How can a small helical protein cover exposed aromatic rings while also accommodating the charged and polar side chains around them? That is the problem posed by this site on a bacterial MmcQ/YjbR family DNA-binding protein, where strands and loops mix greasy patches with lysines and acids. The structures and binding effects below come from a prediction model, so they are plausible estimates rather than measurements.

The target sequence is: MSLHTRAGFTDFVTGLPGVTVHEQWESLVAKVGGKAFALLGDGSWQVVFKVPEETFEILTTQEGVVQAAYFAKRQWVSVERGALDDEALKAYVARSHRTIAGKLTRKIQAELGLEAYLAEASGRTA

The starting minibinder, of 89 residues, is: MTKRELREVVLAYLEEYMRARNAAGPGDLEILRALKRGIVESLRRNVREVFGDSEAGEPFREGLEDMLEDDDEVAWFLHHMAKRLKRLL

Co-folded model of the target and the binder:
């Protein structure tokens, strides 16, 4: 299912550990530990997520990928339907989830059952 | 306070917050959080004055609490609050 639909977005992000989905200002917002890591915009159903700066540079060279409005500069992108293939988009959203989850306190990570998941991700990137 | 005046206040906070965030370095997170708390406290009172307990006020009351939970959504929430207030004028 495409991430540019409410059902497809919800199905994918709720498969990630510790995730809840919220409706805020008619957008769907995926959160881990109360922190947004992705959202599905109202109207045009753009997918927004956090990226490292080098990924921001690469992605924003593509038509349909831009700076997410009102989010921190060079840290968040907005992706229109059709700009990225679905598998690439899922990988970027999952990376955003790991980034945000990794910044939670150790107490919250433990409460959400994220410790093993984050230790595995950290070992891969070390 | 009127809805128009509330919108002007929200827009002023949005500009102030974005300016502070743009100027902030890695060590300024607590400064930004203090600004966020001050904005939320002020807007809680203003939203209550304008909307009371009405259903029209519910998105604003919920949004203010959501802002406290997440530093990355602050400007996005303030933008949407101002946008919603414009539709109610």
């Amino acid at each position: 299912m495409s991430l540019h639909t409410r059902a497809g977005f919800t199905d994918f992000v709720t498969g990630l550990p510790g995730v809840t989905v919220h409706e805020q200002w008619e957008s769907l917002v995926a959160k881990v530990g109360g922190k947004a890591f992705a959202l599905l915009g109202d109207g045009s159903w753009q997918v927004v997520f956090k990226v490292p700066e080098e990924t921001f540079e690469i992605l924003t060279t593509q038509e349909g990928v831009v700076q997410a409005a009102y989010f921190a500069k060079r840290q968040w992108v907005s992706v229109e339907r059709g700009a990225l293939d679905d598998e690439a988009l899922k990988a970027y959203v999952a990376r955003s989830h790991r980034t945000i989850a990794g910044k939670l306190t150790r107490k919250i990570q433990a409460e959400l059952g994220l410790e093993a998941y984050l230790a595995e991700a950290s070992g891969r990137t070390a | 306070m009127t809805k128009r005046e509330l919108r002007e206040v929200v827009l002023a906070y949005l500009e102030e917050y974005m300016r502070a965030r743009n100027a902030a370095g890695p060590g300024d997170l607590e400064i930004l959080r203090a600004l966020k708390r001050g904005i939320v406290e002020s807007l809680r009172r203003n939203v209550r004055e304008v909307f009371g307990d009405s259903e029209a006020g519910e998105p604003f009351r919920e949004g203010l609490e959501d802002m406290l939970e997440d530093d990355d959504e602050v400007a996005w929430f303030l933008h949407h609050m101002a946008k919603r207030l414009k539709r109610l004028l």

Each trial makes one swap in the reference, meaning the best binder so far.

## Trial 1: Arg87Tyr

The binder's Arg87, on helix 4, only grazes target Glu26. In which direction does Arg87Tyr push predicted binding? Nowhere; it stays about level. The tyrosine finds no lasting contact, suggesting that this peripheral position contributes little.

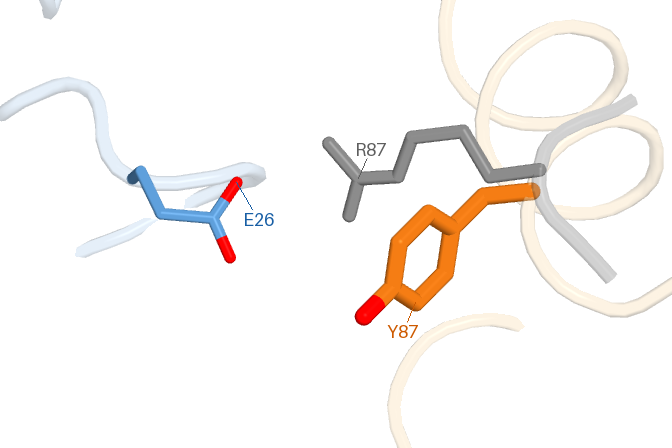
Arg87Tyr is shown near target Glu26, with the old side chain gray, the new one orange and the target's residues blue. These views use one predicted model apiece and draw its polar contacts as dashes; the text follows the consensus of the predictions, so the two can differ.

## Trial 2: Arg21Lys

On binder helix 1, Arg21 hydrogen-bonds to the backbone of target Tyr70 and rests against target Phe71 and Ala72. Is Arg21Lys predicted to bind more strongly? No, it appears weaker. Lysine merely brushes Phe71 and Ala72, and binder Met18 loses its contact with Tyr70. Positive charge alone seems insufficient to preserve the packing around this loop.

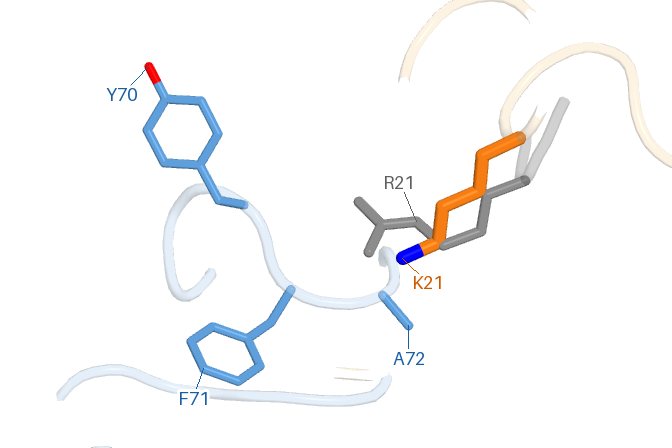
Arg21Lys is shown with target Tyr70, Phe71 and Ala72.

## Trial 3: Glu73Asp

Glu73, on binder helix 4, forms a salt bridge with target Lys31 and touches target Ala36. Suppose you need a binder at least as good as the reference: does Glu73Asp clear that bar? Yes, it is predicted to match it. The shorter acid trades those contacts for target Phe71, while binder Asp71 pairs with target Lys35, perhaps compensating. A tie leaves the reference unchanged.

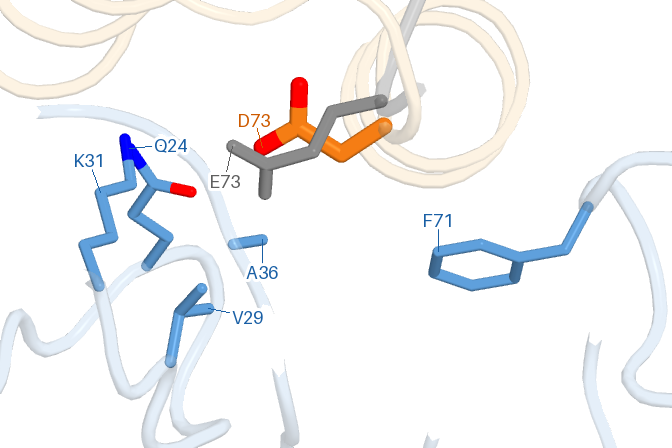
Glu73Asp is shown with target Lys31, Ala36 and Phe71.

## Trial 4: Arg21Pro

Binder Arg21 still lies along the target loop from Tyr70 to Ala72. Which way does Arg21Pro move computed binding? Downward. Proline makes no lasting target contact, and binder His79 loses its hydrogen bond to Tyr70, although other contacts form. Proline lacks a backbone amide hydrogen, so it probably also disturbs helix 1.

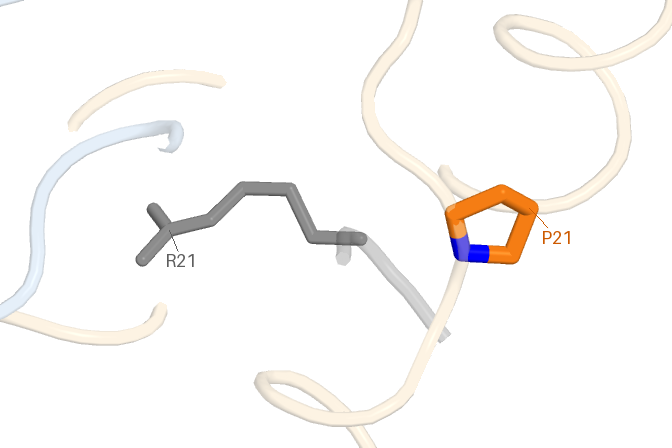
Arg21Pro is shown with the old binder laid onto the new pose and no target residue near enough to draw.

## Trial 5: Leu14Tyr

Leu14, on binder helix 1, leans against target Tyr70. Is Leu14Tyr expected to bind more tightly? No, it appears to bind more weakly. The new ring still meets Tyr70, but binder Met18 no longer does. The bulkier side chain may crowd its neighbour one helical turn away.

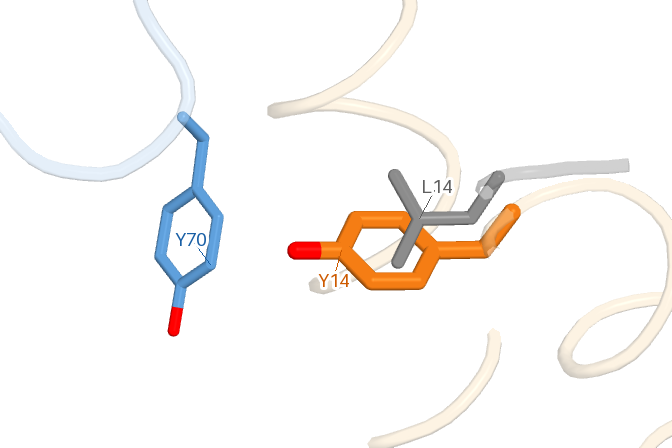
Leu14Tyr is shown beside target Tyr70.

## Trial 6: Asp72Met

The binder's Asp72, early in helix 4, touches the target's Trp76. Does Asp72Met at least equal the reference in predicted binding? No, it falls short. Methionine lies against target Gln24 instead, and binder Glu69 and Asp70 lose contacts with target Lys35 and Ala36. Aspartate often stabilizes the start of a helix, so replacing it may unsettle the adjoining loop.

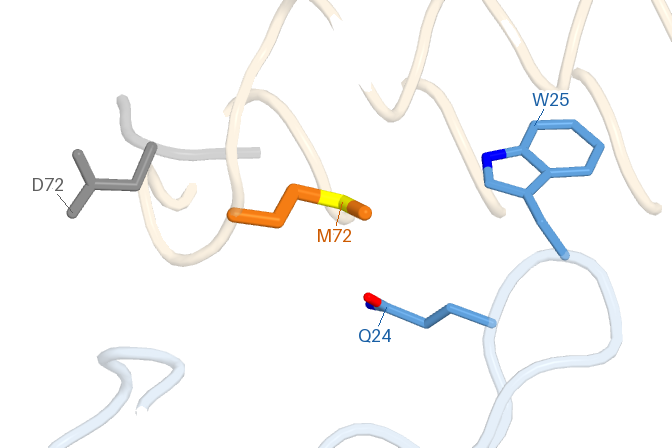
Asp72Met is shown with target Gln24 and Trp25, with the old binder laid onto the new pose.

## Trial 7: Asp72Ile

Asp72Ile replaces the same binder aspartate, beside target Trp76, with a branched hydrocarbon. In which direction does it push modelled binding? Downward. Isoleucine only skims target Gln24 and Val29, and binder Glu69 and Asp70 again let go of target Lys35. Two differently shaped hydrophobic residues now suggest that this corner prefers something small and polar.

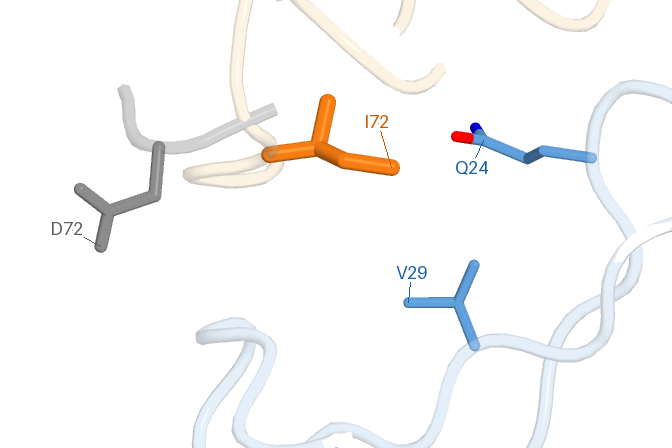
Asp72Ile is shown with target Gln24 and Val29, with the old binder laid onto the new pose.

## Trial 8: His79Phe

His79, on binder helix 4, both rests on target Tyr70 and hydrogen-bonds to it. Is His79Phe predicted to bind more strongly? No, it appears comparable. Phenylalanine keeps the packing without the hydrogen bond, so covering the tyrosine may matter more than bonding to it.

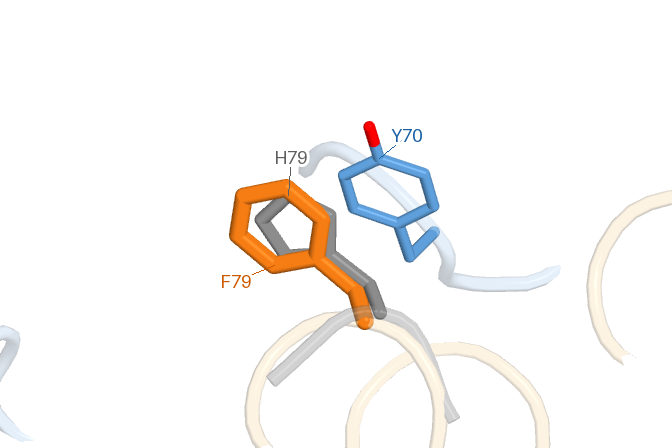
His79Phe is shown beside target Tyr70.

## Trial 9: Arg21Glu

Arg21Glu reverses the charge of the binder residue contacting target Tyr70, Phe71 and Ala72. Does it meet the standard set by the reference? Yes, its predicted binding is about equal. Glutamate only grazes target Ala72 and Lys73, and binder Glu73 loses its salt bridge. However, binder Asp72 gains a salt bridge to target Lys50 and a backbone hydrogen bond to target Ala72, which may offset the losses.

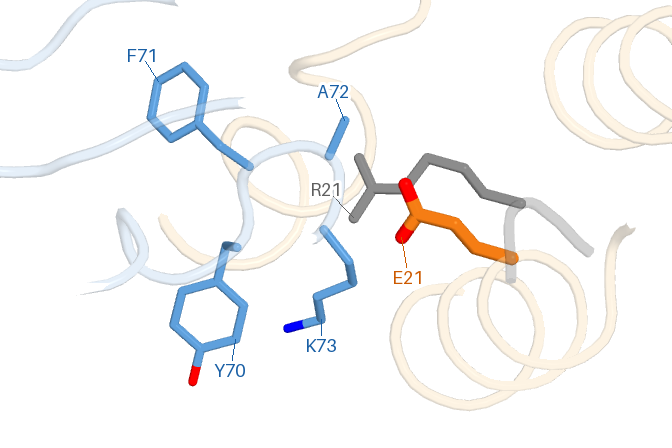
Arg21Glu is shown with target Tyr70, Phe71, Ala72 and Lys73.

## Trial 10: Asn22Asp

Asn22, on binder helix 1, just reaches target Lys73. Which way does Asn22Asp push predicted binding? Upward. Aspartate settles against Lys73 and forms a salt bridge with it. The likely benefit is a complementary charge added with almost no change in shape. This variant becomes the reference.

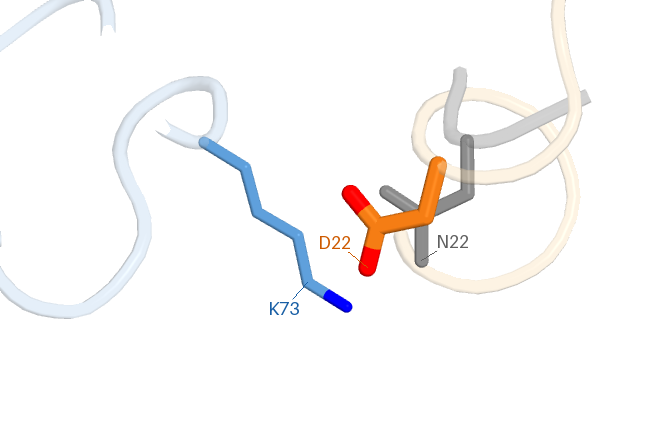
Asn22Asp is shown beside target Lys73.

## Trial 11: Trp76Val

The binder's own Trp76, on helix 4, nestles among target Gln24, Trp25, Ser27, Val29, Leu39 and Phe71. Is Trp76Val predicted to bind more strongly? No, it appears far weaker. Valine touches only target Tyr70 and Phe71, and the binder shifts position. It is presumably too small to fill the space that the double ring occupies.

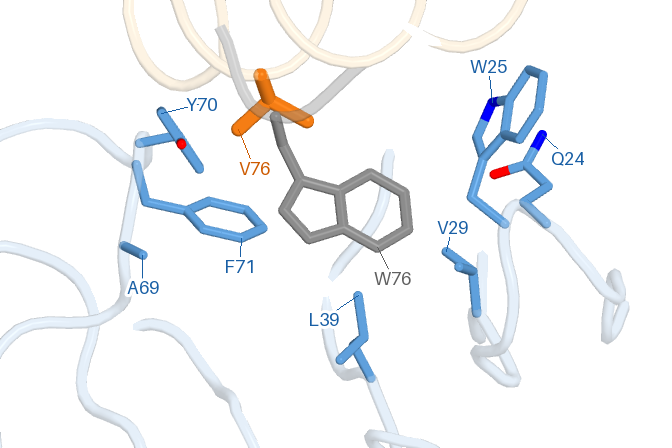
Trp76Val is shown with target Gln24, Trp25, Val29, Leu39, Tyr70 and Phe71.

## Trial 12: Phe77His

Next along binder helix 4, Phe77 lies against target Gln24 and Trp25. If you need predicted binding no weaker than the reference's, does Phe77His clear the bar? Yes, and it surpasses it. Histidine hydrogen-bonds to Trp25, and binder Asp66 and Asp72 gain salt bridges to target Lys31 and Lys50, although binder Arg21 loses contacts. A polar ring plausibly suits this partly polar spot. The swap joins Asn22Asp in the reference.

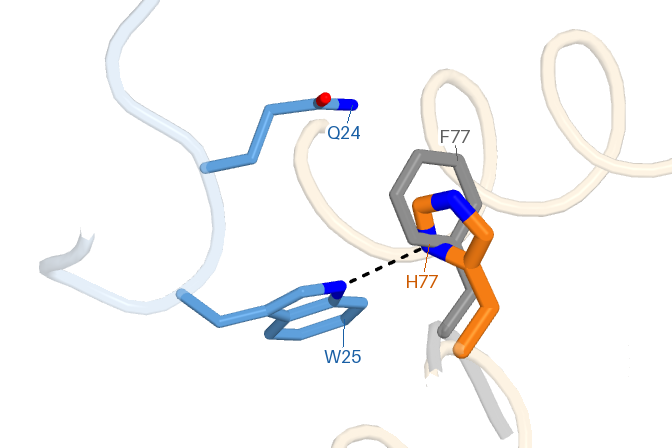
Phe77His is shown with target Gln24 and Trp25.

## Trial 13: Trp76Leu

Binder Trp76 now contacts target Trp25, Leu39, Tyr70 and Phe71. In which direction does Trp76Leu push computed binding? Steeply downward. Leucine keeps Tyr70 and Phe71 but misses the other two. The binder shifts, and its Asp22 loses the salt bridge to target Lys73. Hydrophobicity apparently cannot replace tryptophan's breadth.

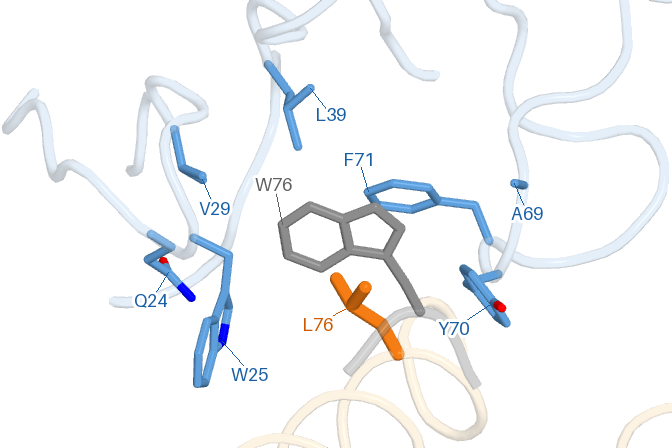
Trp76Leu is shown with target Trp25, Leu39, Tyr70 and Phe71.

## Trial 14: Glu62Arg

Glu62, on binder helix 3, makes only glancing contact with target Gln24. Is Glu62Arg expected to bind more strongly? Yes, it appears to. Arginine lies along Gln24 and hydrogen-bonds to it. The backbone of binder Pro59 also bonds to Gln24, while binder Asp66 ceases to. Arginine's reach and hydrogen-bond donors probably help, and the swap enters the reference.

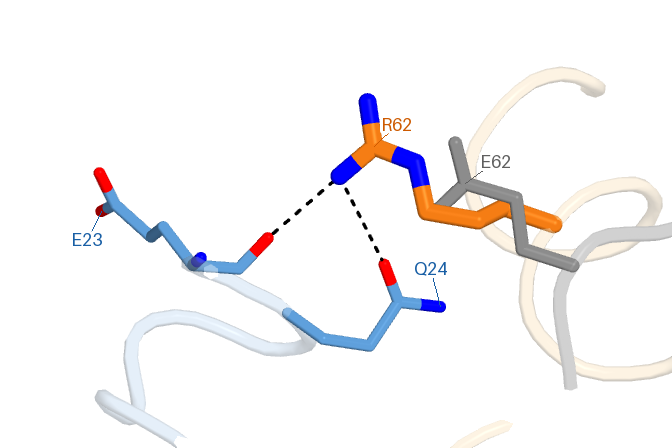
Glu62Arg is shown with target Glu23 and Gln24.

## Trial 15: His79Ile

Binder His79 retains its packing and hydrogen bond with target Tyr70. Does His79Ile keep up with the reference? Yes, it is predicted to match it. Isoleucine preserves only the packing, which suggests that even an aromatic ring is optional here.

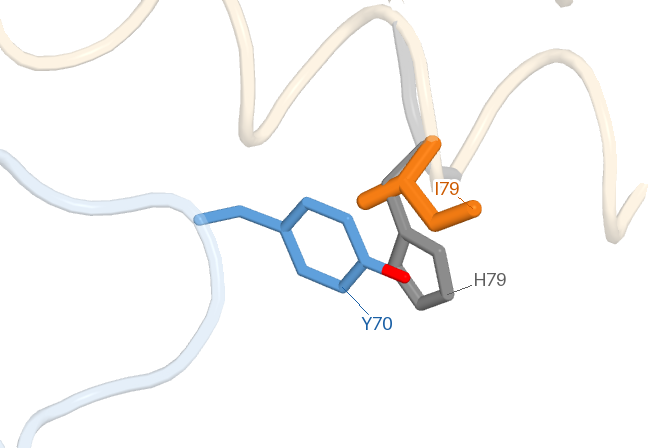
His79Ile is shown beside target Tyr70.

## Trial 16: Arg21Trp

In this reference, binder Arg21 bonds to the backbone of target Tyr70 and touches target Ala72. Is Arg21Trp predicted to bind more tightly? No, it appears comparable. Tryptophan rests on Ala72 without the hydrogen bond, so, as with glutamate, that bond seems dispensable.

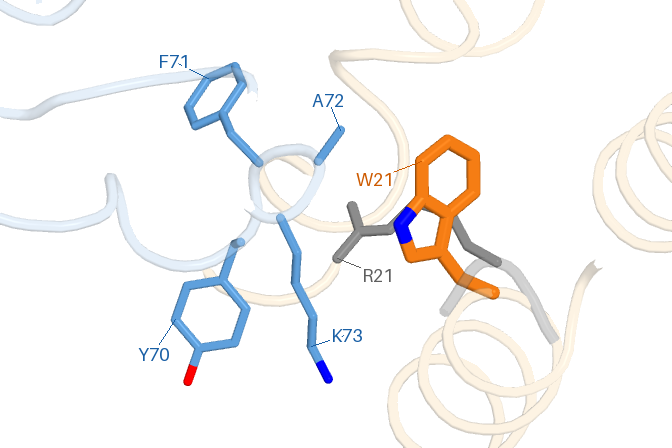
Arg21Trp is shown with target Tyr70, Phe71, Ala72 and Lys73.

## Trial 17: His79Glu

His79Glu puts an acid where the binder's histidine covers and bonds to target Tyr70. Which way does modelled binding move? Downward. Glutamate still touches Tyr70 but makes no hydrogen bond, and binder Arg21 loses contact with target Ala72. Since phenylalanine and isoleucine manage without the bond, the likelier cost is holding a negative charge against the ring.

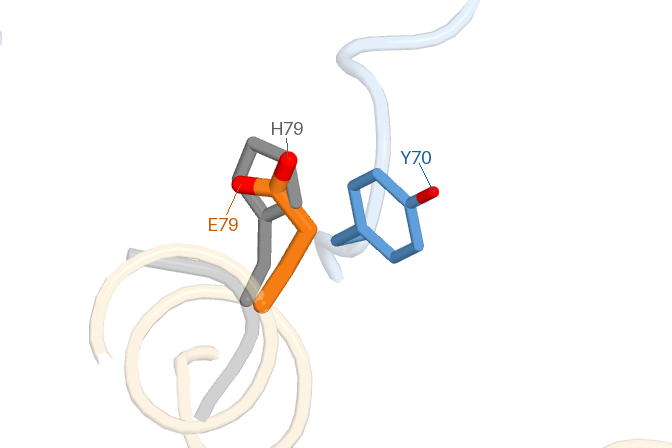
His79Glu is shown beside target Tyr70.

## Trial 18: Trp76Met

Binder Trp76 again sits among target Gln24, Trp25, Ser27, Val29, Leu39 and Phe71. Does Trp76Met at least match the reference in predicted binding? No, it falls short. Methionine merely brushes target Tyr70, and binder Pro59 and Arg62 lose contacts with Gln24. A flexible chain seems a poor substitute for a broad, rigid ring.

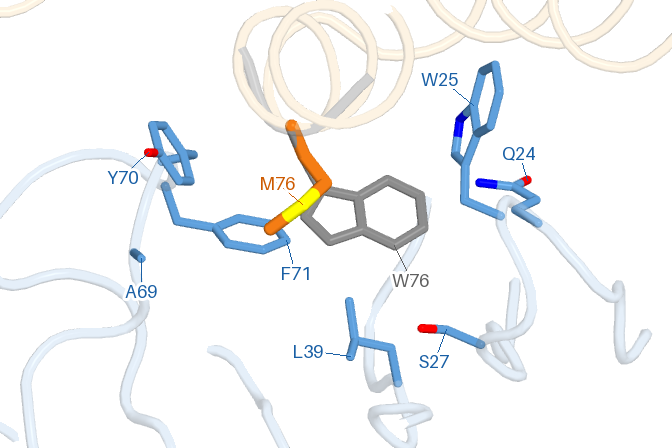
Trp76Met is shown with target Gln24, Trp25, Ser27, Leu39, Tyr70 and Phe71.

## What the predictions favor

The best design overall carries Asn22Asp, Glu62Arg and Phe77His. It ranks far above the start in predicted binding, and its interface is modelled with confidence.

Its sequence is: MTKRELREVVLAYLEEYMRARDAAGPGDLEILRALKRGIVESLRRNVREVFGDSEAGEPFRRGLEDMLEDDDEVAWHLHHMAKRLKRLL

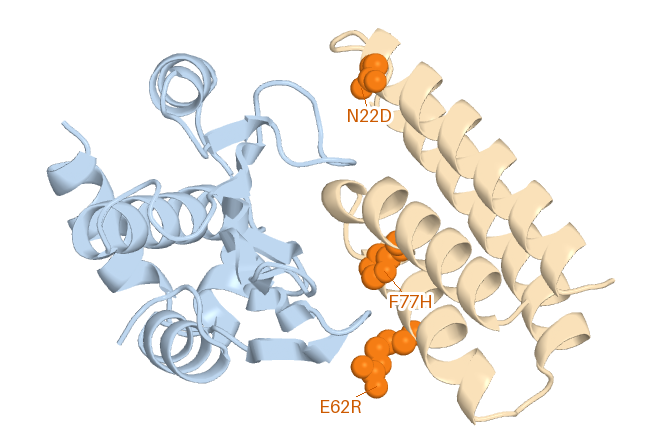
The final complex is shown with the target pale blue, the binder pale orange and the side chains changed from the start as orange spheres.

Above all, the predictions favor tryptophan at binder position 76, spanning the target surface from Trp25 across Leu39 to Phe71. Valine, leucine and methionine all do worse. Around target Tyr70, they favor the binder's Leu14 and Met18 packing together, with an uncharged residue at position 79, where histidine, phenylalanine and isoleucine serve about equally.

Around that core, they favor polar binder residues matched to specific partners: aspartate at 22 for target Lys73, arginine at 62 for target Gln24, and histidine at 77 for target Trp25. Binder positions 73 and 87 tolerate the swaps tried, while 21 accepts glutamate or tryptophan but follows no simple rule of charge or size. The binder residues to avoid, on these predictions, are smaller hydrophobic side chains at 76, hydrophobic replacements for Asp72, tyrosine at 14, glutamate at 79, and lysine or proline at 21.